Interviewer: The starting design is a 71-residue minibinder: QITIYFTEKGAAAAFATAAYYLKRGAKVTLRKIDGKVEEKNKDKYFQAILKEIGDEKLARKLLEKLWKQAQ

Its target is cytidine deaminase: MSDDFRDLFAAAAAVRERSHSPYSRYPVGAAIRTTDGVVFVGCNVENASYPEGTCAEAGAIAAMVSASEHPPKIAEIVTMTSGETPGTPCGGCRQRIREFATTDTVIHACTVDGAVLTLSMDELLPASFGPERLLE

Predicted structure:
């Protein structure tokens, strides 16, 4: 695994510690590296009204977009979940990642202990609906 | 189609995850990041797979397949 992956893994681990997950007790961290090399992080933020909770990936994407003057693209994203096996993004977050993905985007779903499930965007969300269907 | 990487500490979780996807018909590559896959830990990885799969016969079969891959 590359030094870039190790940096993202560490960033996801660190931000996971800041999760607001008092209801599920399932902290999640996410770290994105953009195609131009900038790193953004987010963690899950639960809500007493459960449908109002947001996933870690959504938080990282929000930070990425907020900091970007032009539409950014995701080169690599690490998610770090608390379970015994890697938790993959939920369906909604797979679509959120897809919005900013390229054909080269890589997703790593990790446990704290270093089990890493690595997927391409097409493996994460096959036959997906993407921005090219609307912008062309 | 699916690649799973693991450190020695994460190996049990990685074997269980790989077995889960193999049972569902995915093609899985299991690759160590560091250390050695030692025989003394084989039963630990079997138990992790068994916990995930629930069928002892299938869990043993998947363990042997993944064990060969992880060498």

How does the binder sit?

Designer: Every structure and outcome here is computed, with effects judged by comparing predicted interfaces rather than by measurement. The binder's first strand pairs with a target strand, Thr3 and Tyr5 making backbone hydrogen bonds to target Thr118 and Val116. Binder Ile2, Ile4 and Tyr21 gather around target Leu117, while binder Lys9 and Lys51 form salt bridges with target Asp113 and Glu84.

Interviewer: What does Y5I do?

Designer: Besides pairing strands, binder Tyr5 rests against target Met1 and Thr118. The mutation underperforms in silico, so the start remains the running best. No reliable pose emerges; isoleucine may lack the ring's reach.

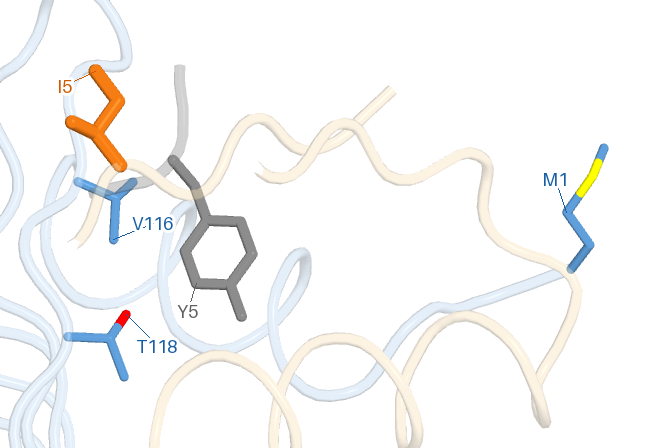
Y5I near target Met1, Val116 and Thr118, with the old side chain gray, the new one orange and target residues blue. Throughout, dashed lines are the polar contacts of just the one model drawn; the discussion ignores those that don't recur across predictions.

Interviewer: And T7F?

Designer: Binder Thr7, in a loop, hydrogen-bonds to the backbone of target Asp113 and Gly114. Predicted affinity increases sharply, making this the running best. Phe7 keeps the Gly114 bond and nestles against target Phe5, Phe9 and Gly114. This aromatic cluster probably outweighs the loss of threonine's Asp113 bond and binder Lys9's salt bridge.

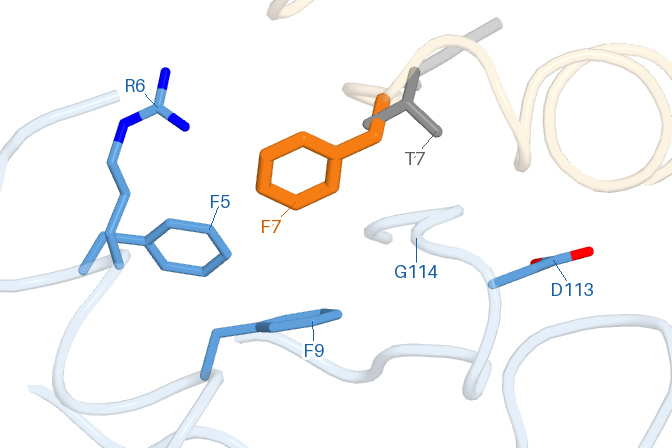
T7F beside target Phe5, Phe9, Asp113 and Gly114.

Interviewer: What about Q1Y?

Designer: Gln1, at the binder's tip, only grazes target Glu123. The calculation disfavors tyrosine, so glutamine stays. The ring makes the same faint contact, which leaves the decline unexplained.

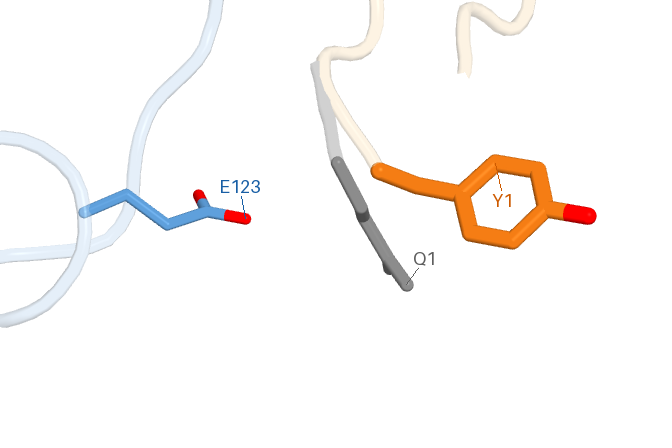
Q1Y near target Glu123.

Interviewer: How does F7H fare?

Designer: Binder Phe7 lies against target Phe5, Phe9 and Gly114. Predicted binding is far weaker with histidine, which is dropped. The binder cannot be placed with confidence; a smaller, more polar ring probably suits this greasy patch poorly.

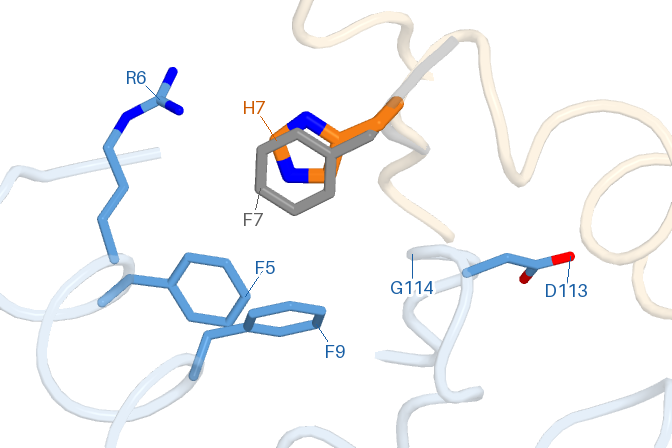
F7H laid onto the earlier design's pose, near target Phe5, Phe9 and Gly114.

Interviewer: And I2P/F7Q together?

Designer: Binder Ile2 contacts target Leu117 in the starting pose, and Phe7 meets the target's two phenylalanines. The pair underperforms badly in silico and is set aside. There is no dependable pose. Losing the ring is a plausible cause, but this round cannot separate the mutations.

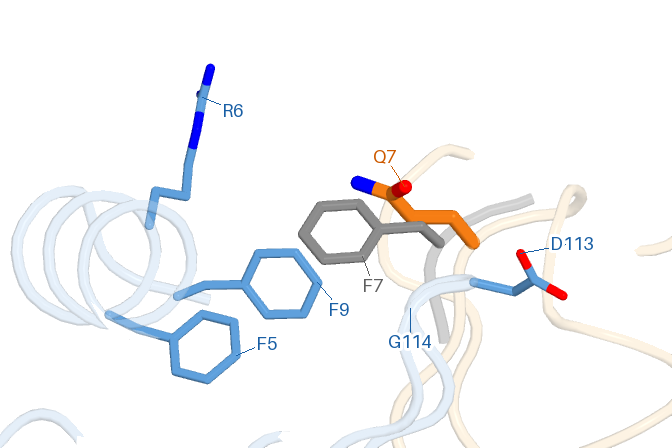
F7Q beside target Phe5, Phe9 and Gly114.

Interviewer: What happens with I4V?

Designer: Ile4, in the binder's first strand, leans on target Leu117. The calculation favors valine, and it joins the running best. Val4 only brushes target Val116 and Leu117, while binder Gln1 gains a backbone hydrogen bond to target Glu123. The shorter side chain may let the chain's end settle differently.

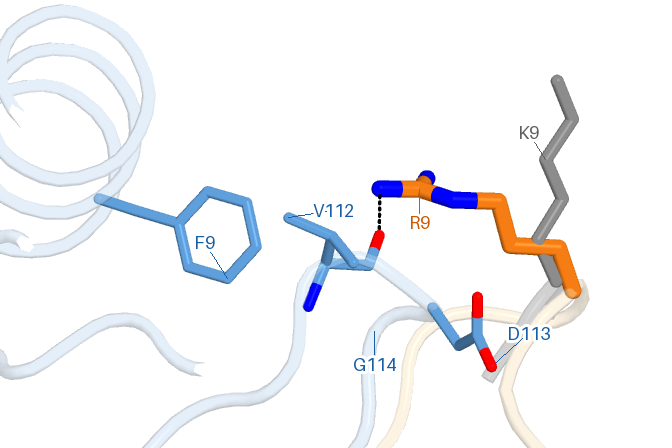
K9R beside target Phe9, Val112, Asp113 and Gly114.

Interviewer: That skips a round. Before I4V, with T7F alone as the running best, what does K9R/A16N do?

Designer: In the binder's first helix, Lys9 skims target Asp113 and Ala16 skims target Thr85. Predicted affinity decreases, so neither mutation is kept. Arg9 lightly touches target Phe9, Val112 and Asp113, and Asn16 hydrogen-bonds to Thr85. Binder Tyr5 gains packing with target Val116, but Ile4 loses its hold on target Leu117. The gains may not repay that loss. I4V therefore follows on the T7F design and is carried forward.

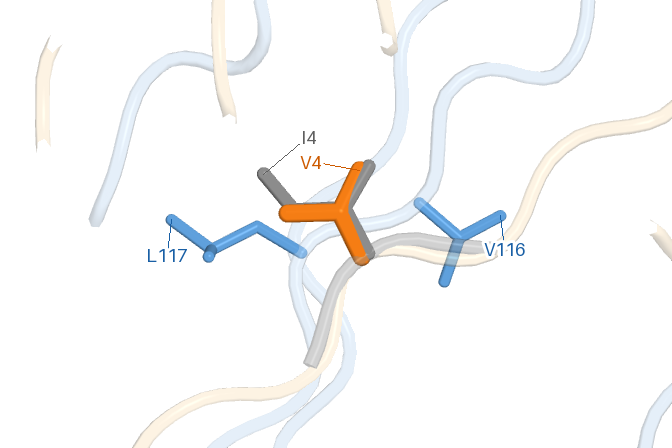
I4V beside target Val116 and Leu117.

Interviewer: With T7F and I4V in place, what of Y21D/E52N?

Designer: Binder Tyr21 covers target Leu117, and Glu52, in the binder's second helix, just reaches target Thr85. The pair is strongly disfavored by the calculation and discarded. Its pose is uncertain. A charge beside leucine is probably costly, though E52N may contribute.

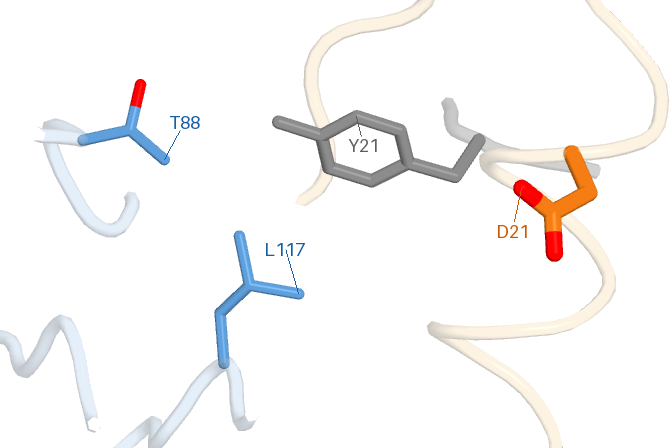
Y21D laid onto the earlier design's pose, near target Thr88 and Leu117.

Interviewer: And F7Q/I33K?

Designer: Binder Phe7 sits against target Phe5 and Phe9, and binder Ile33 against target Met1. Predicted binding is much weaker, and the running best stands. No trustworthy pose results. Both mutations put polar groups at hydrophobic contacts, so either could be responsible.

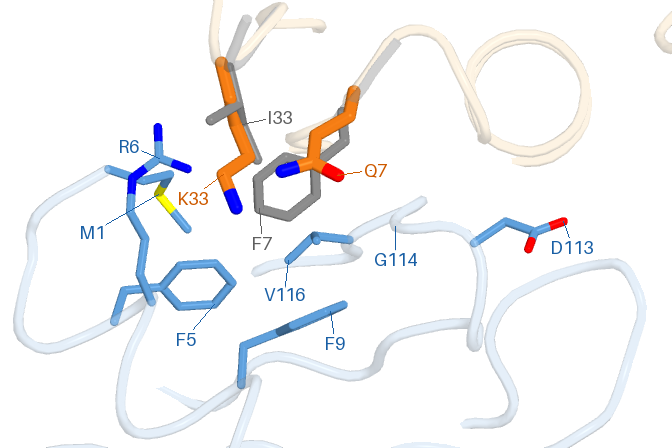
F7Q/I33K laid onto the earlier design's pose, near target Met1, Phe5, Phe9 and Val116.

Interviewer: What does Q1G/T3H do?

Designer: Binder Gln1 and Thr3 bond through their backbones to target Glu123 and Thr118. The pair outperforms in silico and becomes the running best. Gly1 and His3 keep those same bonds, so the contacts do not explain the gain, and neither mutation can take sole credit.

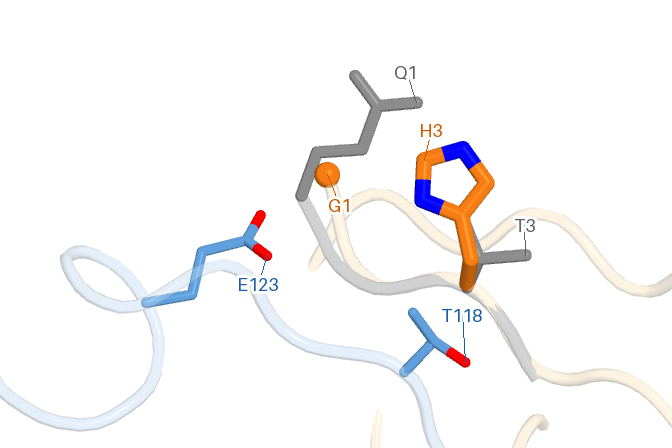
Q1G/T3H beside target Thr118 and Glu123.

Interviewer: How about F7Q/D34T?

Designer: Binder Phe7 occupies the target's aromatic patch, while Asp34, in a binder loop, has no lasting partner. Predicted affinity decreases steeply, so both residues stay. The variant has no convincing pose. Glutamine at position 7 never appears alone, but large losses with three different companions point toward it.

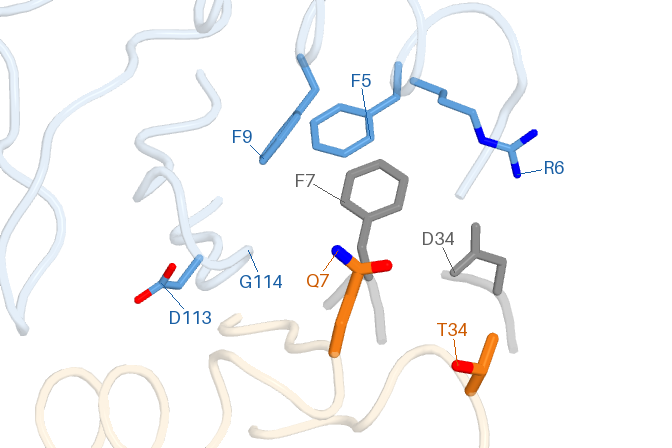
F7Q/D34T near target Phe5, Arg6 and Phe9.

Interviewer: And I2P/K32P?

Designer: Binder Ile2 now only skirts target Leu117, Thr118, Leu119 and Glu123, and Lys32, in the binder's second strand, has no steady partner. Predicted binding is stronger, and both prolines are carried forward. Pro2 settles against target Leu119, while Pro32 makes no regular contact. Proline may help by stiffening the backbone, though each one's share is unknown.

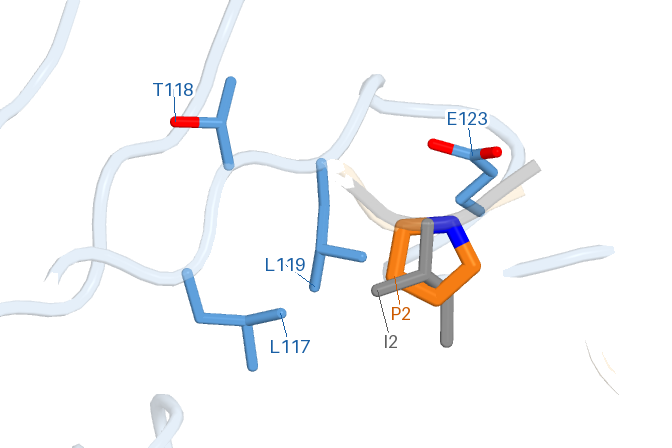
I2P beside target Leu117, Thr118, Leu119 and Glu123.

Interviewer: What comes of K9F/Y21A?

Designer: Binder Lys9 lies along target Asp113, and Tyr21 against target Leu117. The calculation heavily disfavors the pair, which is dropped. The new phenylalanine meets target Asp113 and Gly114, and binder Ala13 picks up target Glu84, but Ala21 holds nothing. Binder Ala14 also loses its packing on target Ala115, and binder Asp34 loses a salt bridge that the running best makes with target Arg6. Uncovering Leu117 may be part of the cost.

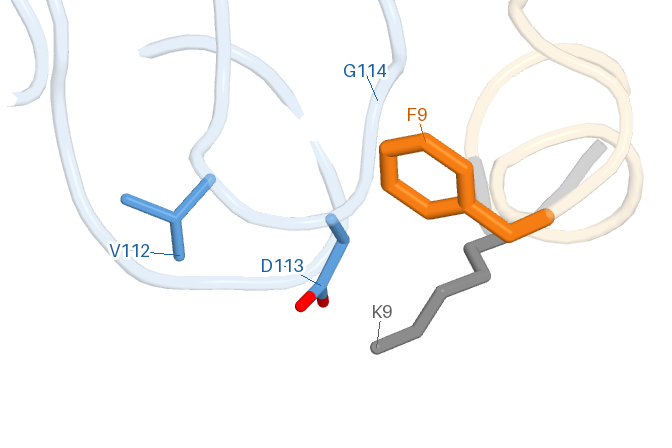
K9F beside target Val112, Asp113 and Gly114.

Interviewer: What about H3Q?

Designer: Binder His3 pairs backbone to backbone with target Thr118. Predicted affinity is essentially unchanged, so histidine stays. Gln3 keeps the bond, although binder Ala14 loses contact with target Ala115. A backbone interaction plausibly tolerates either side chain.

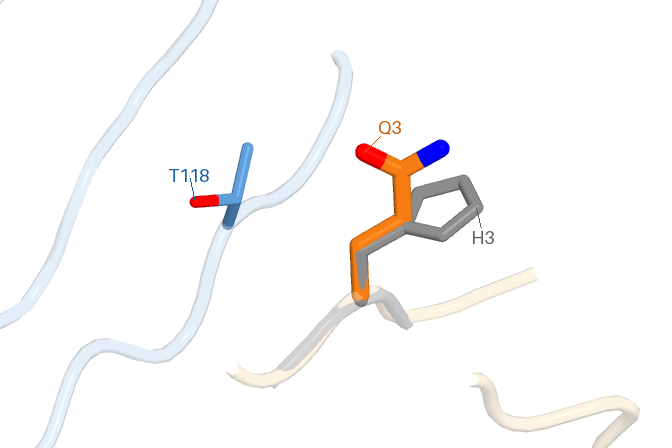
H3Q beside target Thr118.

Interviewer: And F7I?

Designer: Binder Phe7 touches target Phe5, Phe9 and Gly114. Isoleucine underperforms by a wide margin in silico and is not kept. It retains the Gly114 bond and rests on target Asp113 and Gly114, but misses both rings. Binder Lys9 regains its Asp113 salt bridge, while Ala14 loses target Ala115. Hydrophobicity alone seems insufficient without phenylalanine's reach and flat face.

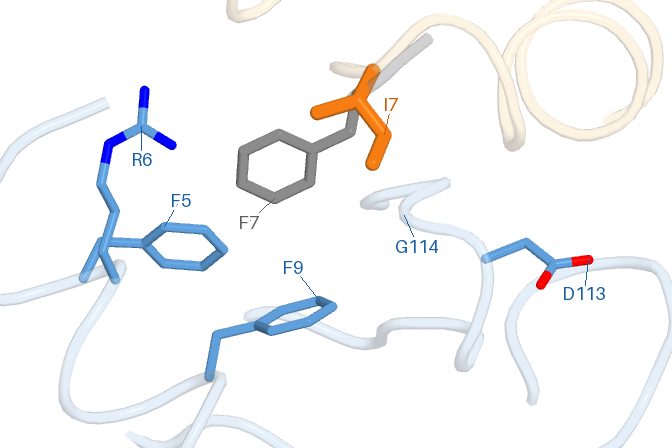
F7I beside target Phe5, Phe9, Asp113 and Gly114.

Interviewer: How does P2I/L58E fare?

Designer: Binder Pro2 rests on target Leu119, and Leu58, in the binder's third helix, has no persistent target contact. Predicted binding is weaker, so the running best holds. Ile2 still meets Leu119 and Glu58 finds no target partner, so the contacts offer no explanation. A looser chain end or a disturbed helix is possible.

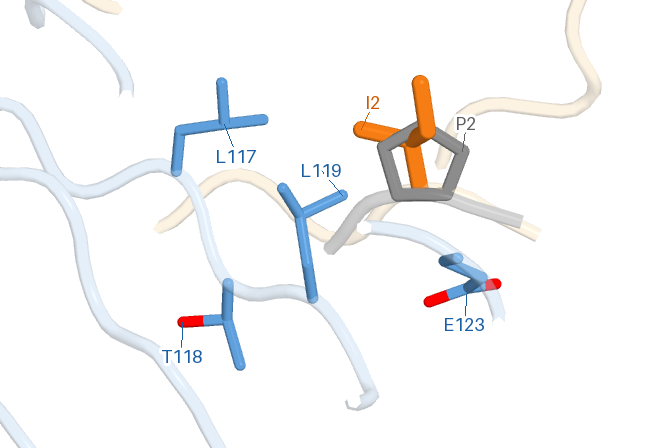
P2I beside target Leu117, Thr118, Leu119 and Glu123.

Interviewer: And F7N/K9Y?

Designer: Binder Phe7 engages target Phe5, Phe9 and Gly114, and binder Lys9 adjoins target Asp113. Predicted affinity decreases greatly, and neither mutation is kept. Tyr9 still contacts Asp113, but Asn7 holds only Gly114. The binder's Ala14 packing and Asp34 salt bridge also disappear. The vacated aromatic patch is the likeliest cause, though K9Y is not isolated.

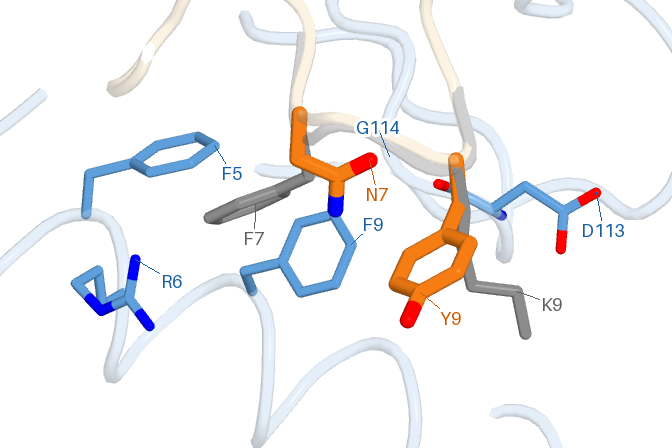
F7N/K9Y near target Phe5, Arg6, Phe9, Asp113 and Gly114.

Interviewer: Which design ranks highest overall?

Designer: The one carrying Q1G/I2P/T3H/I4V/T7F/K32P, with a confidently modelled interface and far stronger predicted binding than the start. Its sequence is: GPHVYFFEKGAAAAFATAAYYLKRGAKVTLRPIDGKVEEKNKDKYFQAILKEIGDEKLARKLLEKLWKQAQ

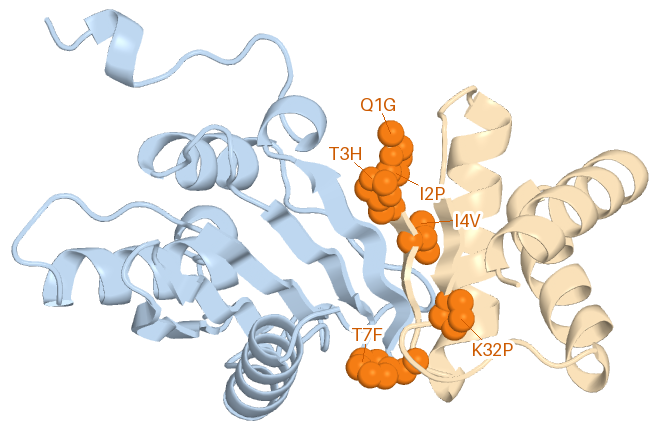
The whole final complex, with the target pale blue, the binder pale orange and side chains that differ from the start as orange spheres.

Interviewer: What does this target want from a binder?

Designer: Above all, the predictions favor phenylalanine at binder position 7, against target Phe5 and Phe9. They favor backbone pairing through positions 3 and 5, with histidine or glutamine at 3, valine over isoleucine at 4, and tyrosine at 5 against target Met1 and Thr118.

Less certainly, because the mutations come in pairs, they favor glycine at 1, proline at 2 beside target Leu119, tyrosine at 21 over target Leu117, and isoleucine at 33 on target Met1. Binder Asp34 and Lys51 add modelled salt bridges to target Arg6 and Glu84.

The predictions argue against polar or shorter side chains at 7, against removing the rings at 5 and 21, and against assuming that an extra hydrogen bond or salt bridge repays lost hydrophobic packing.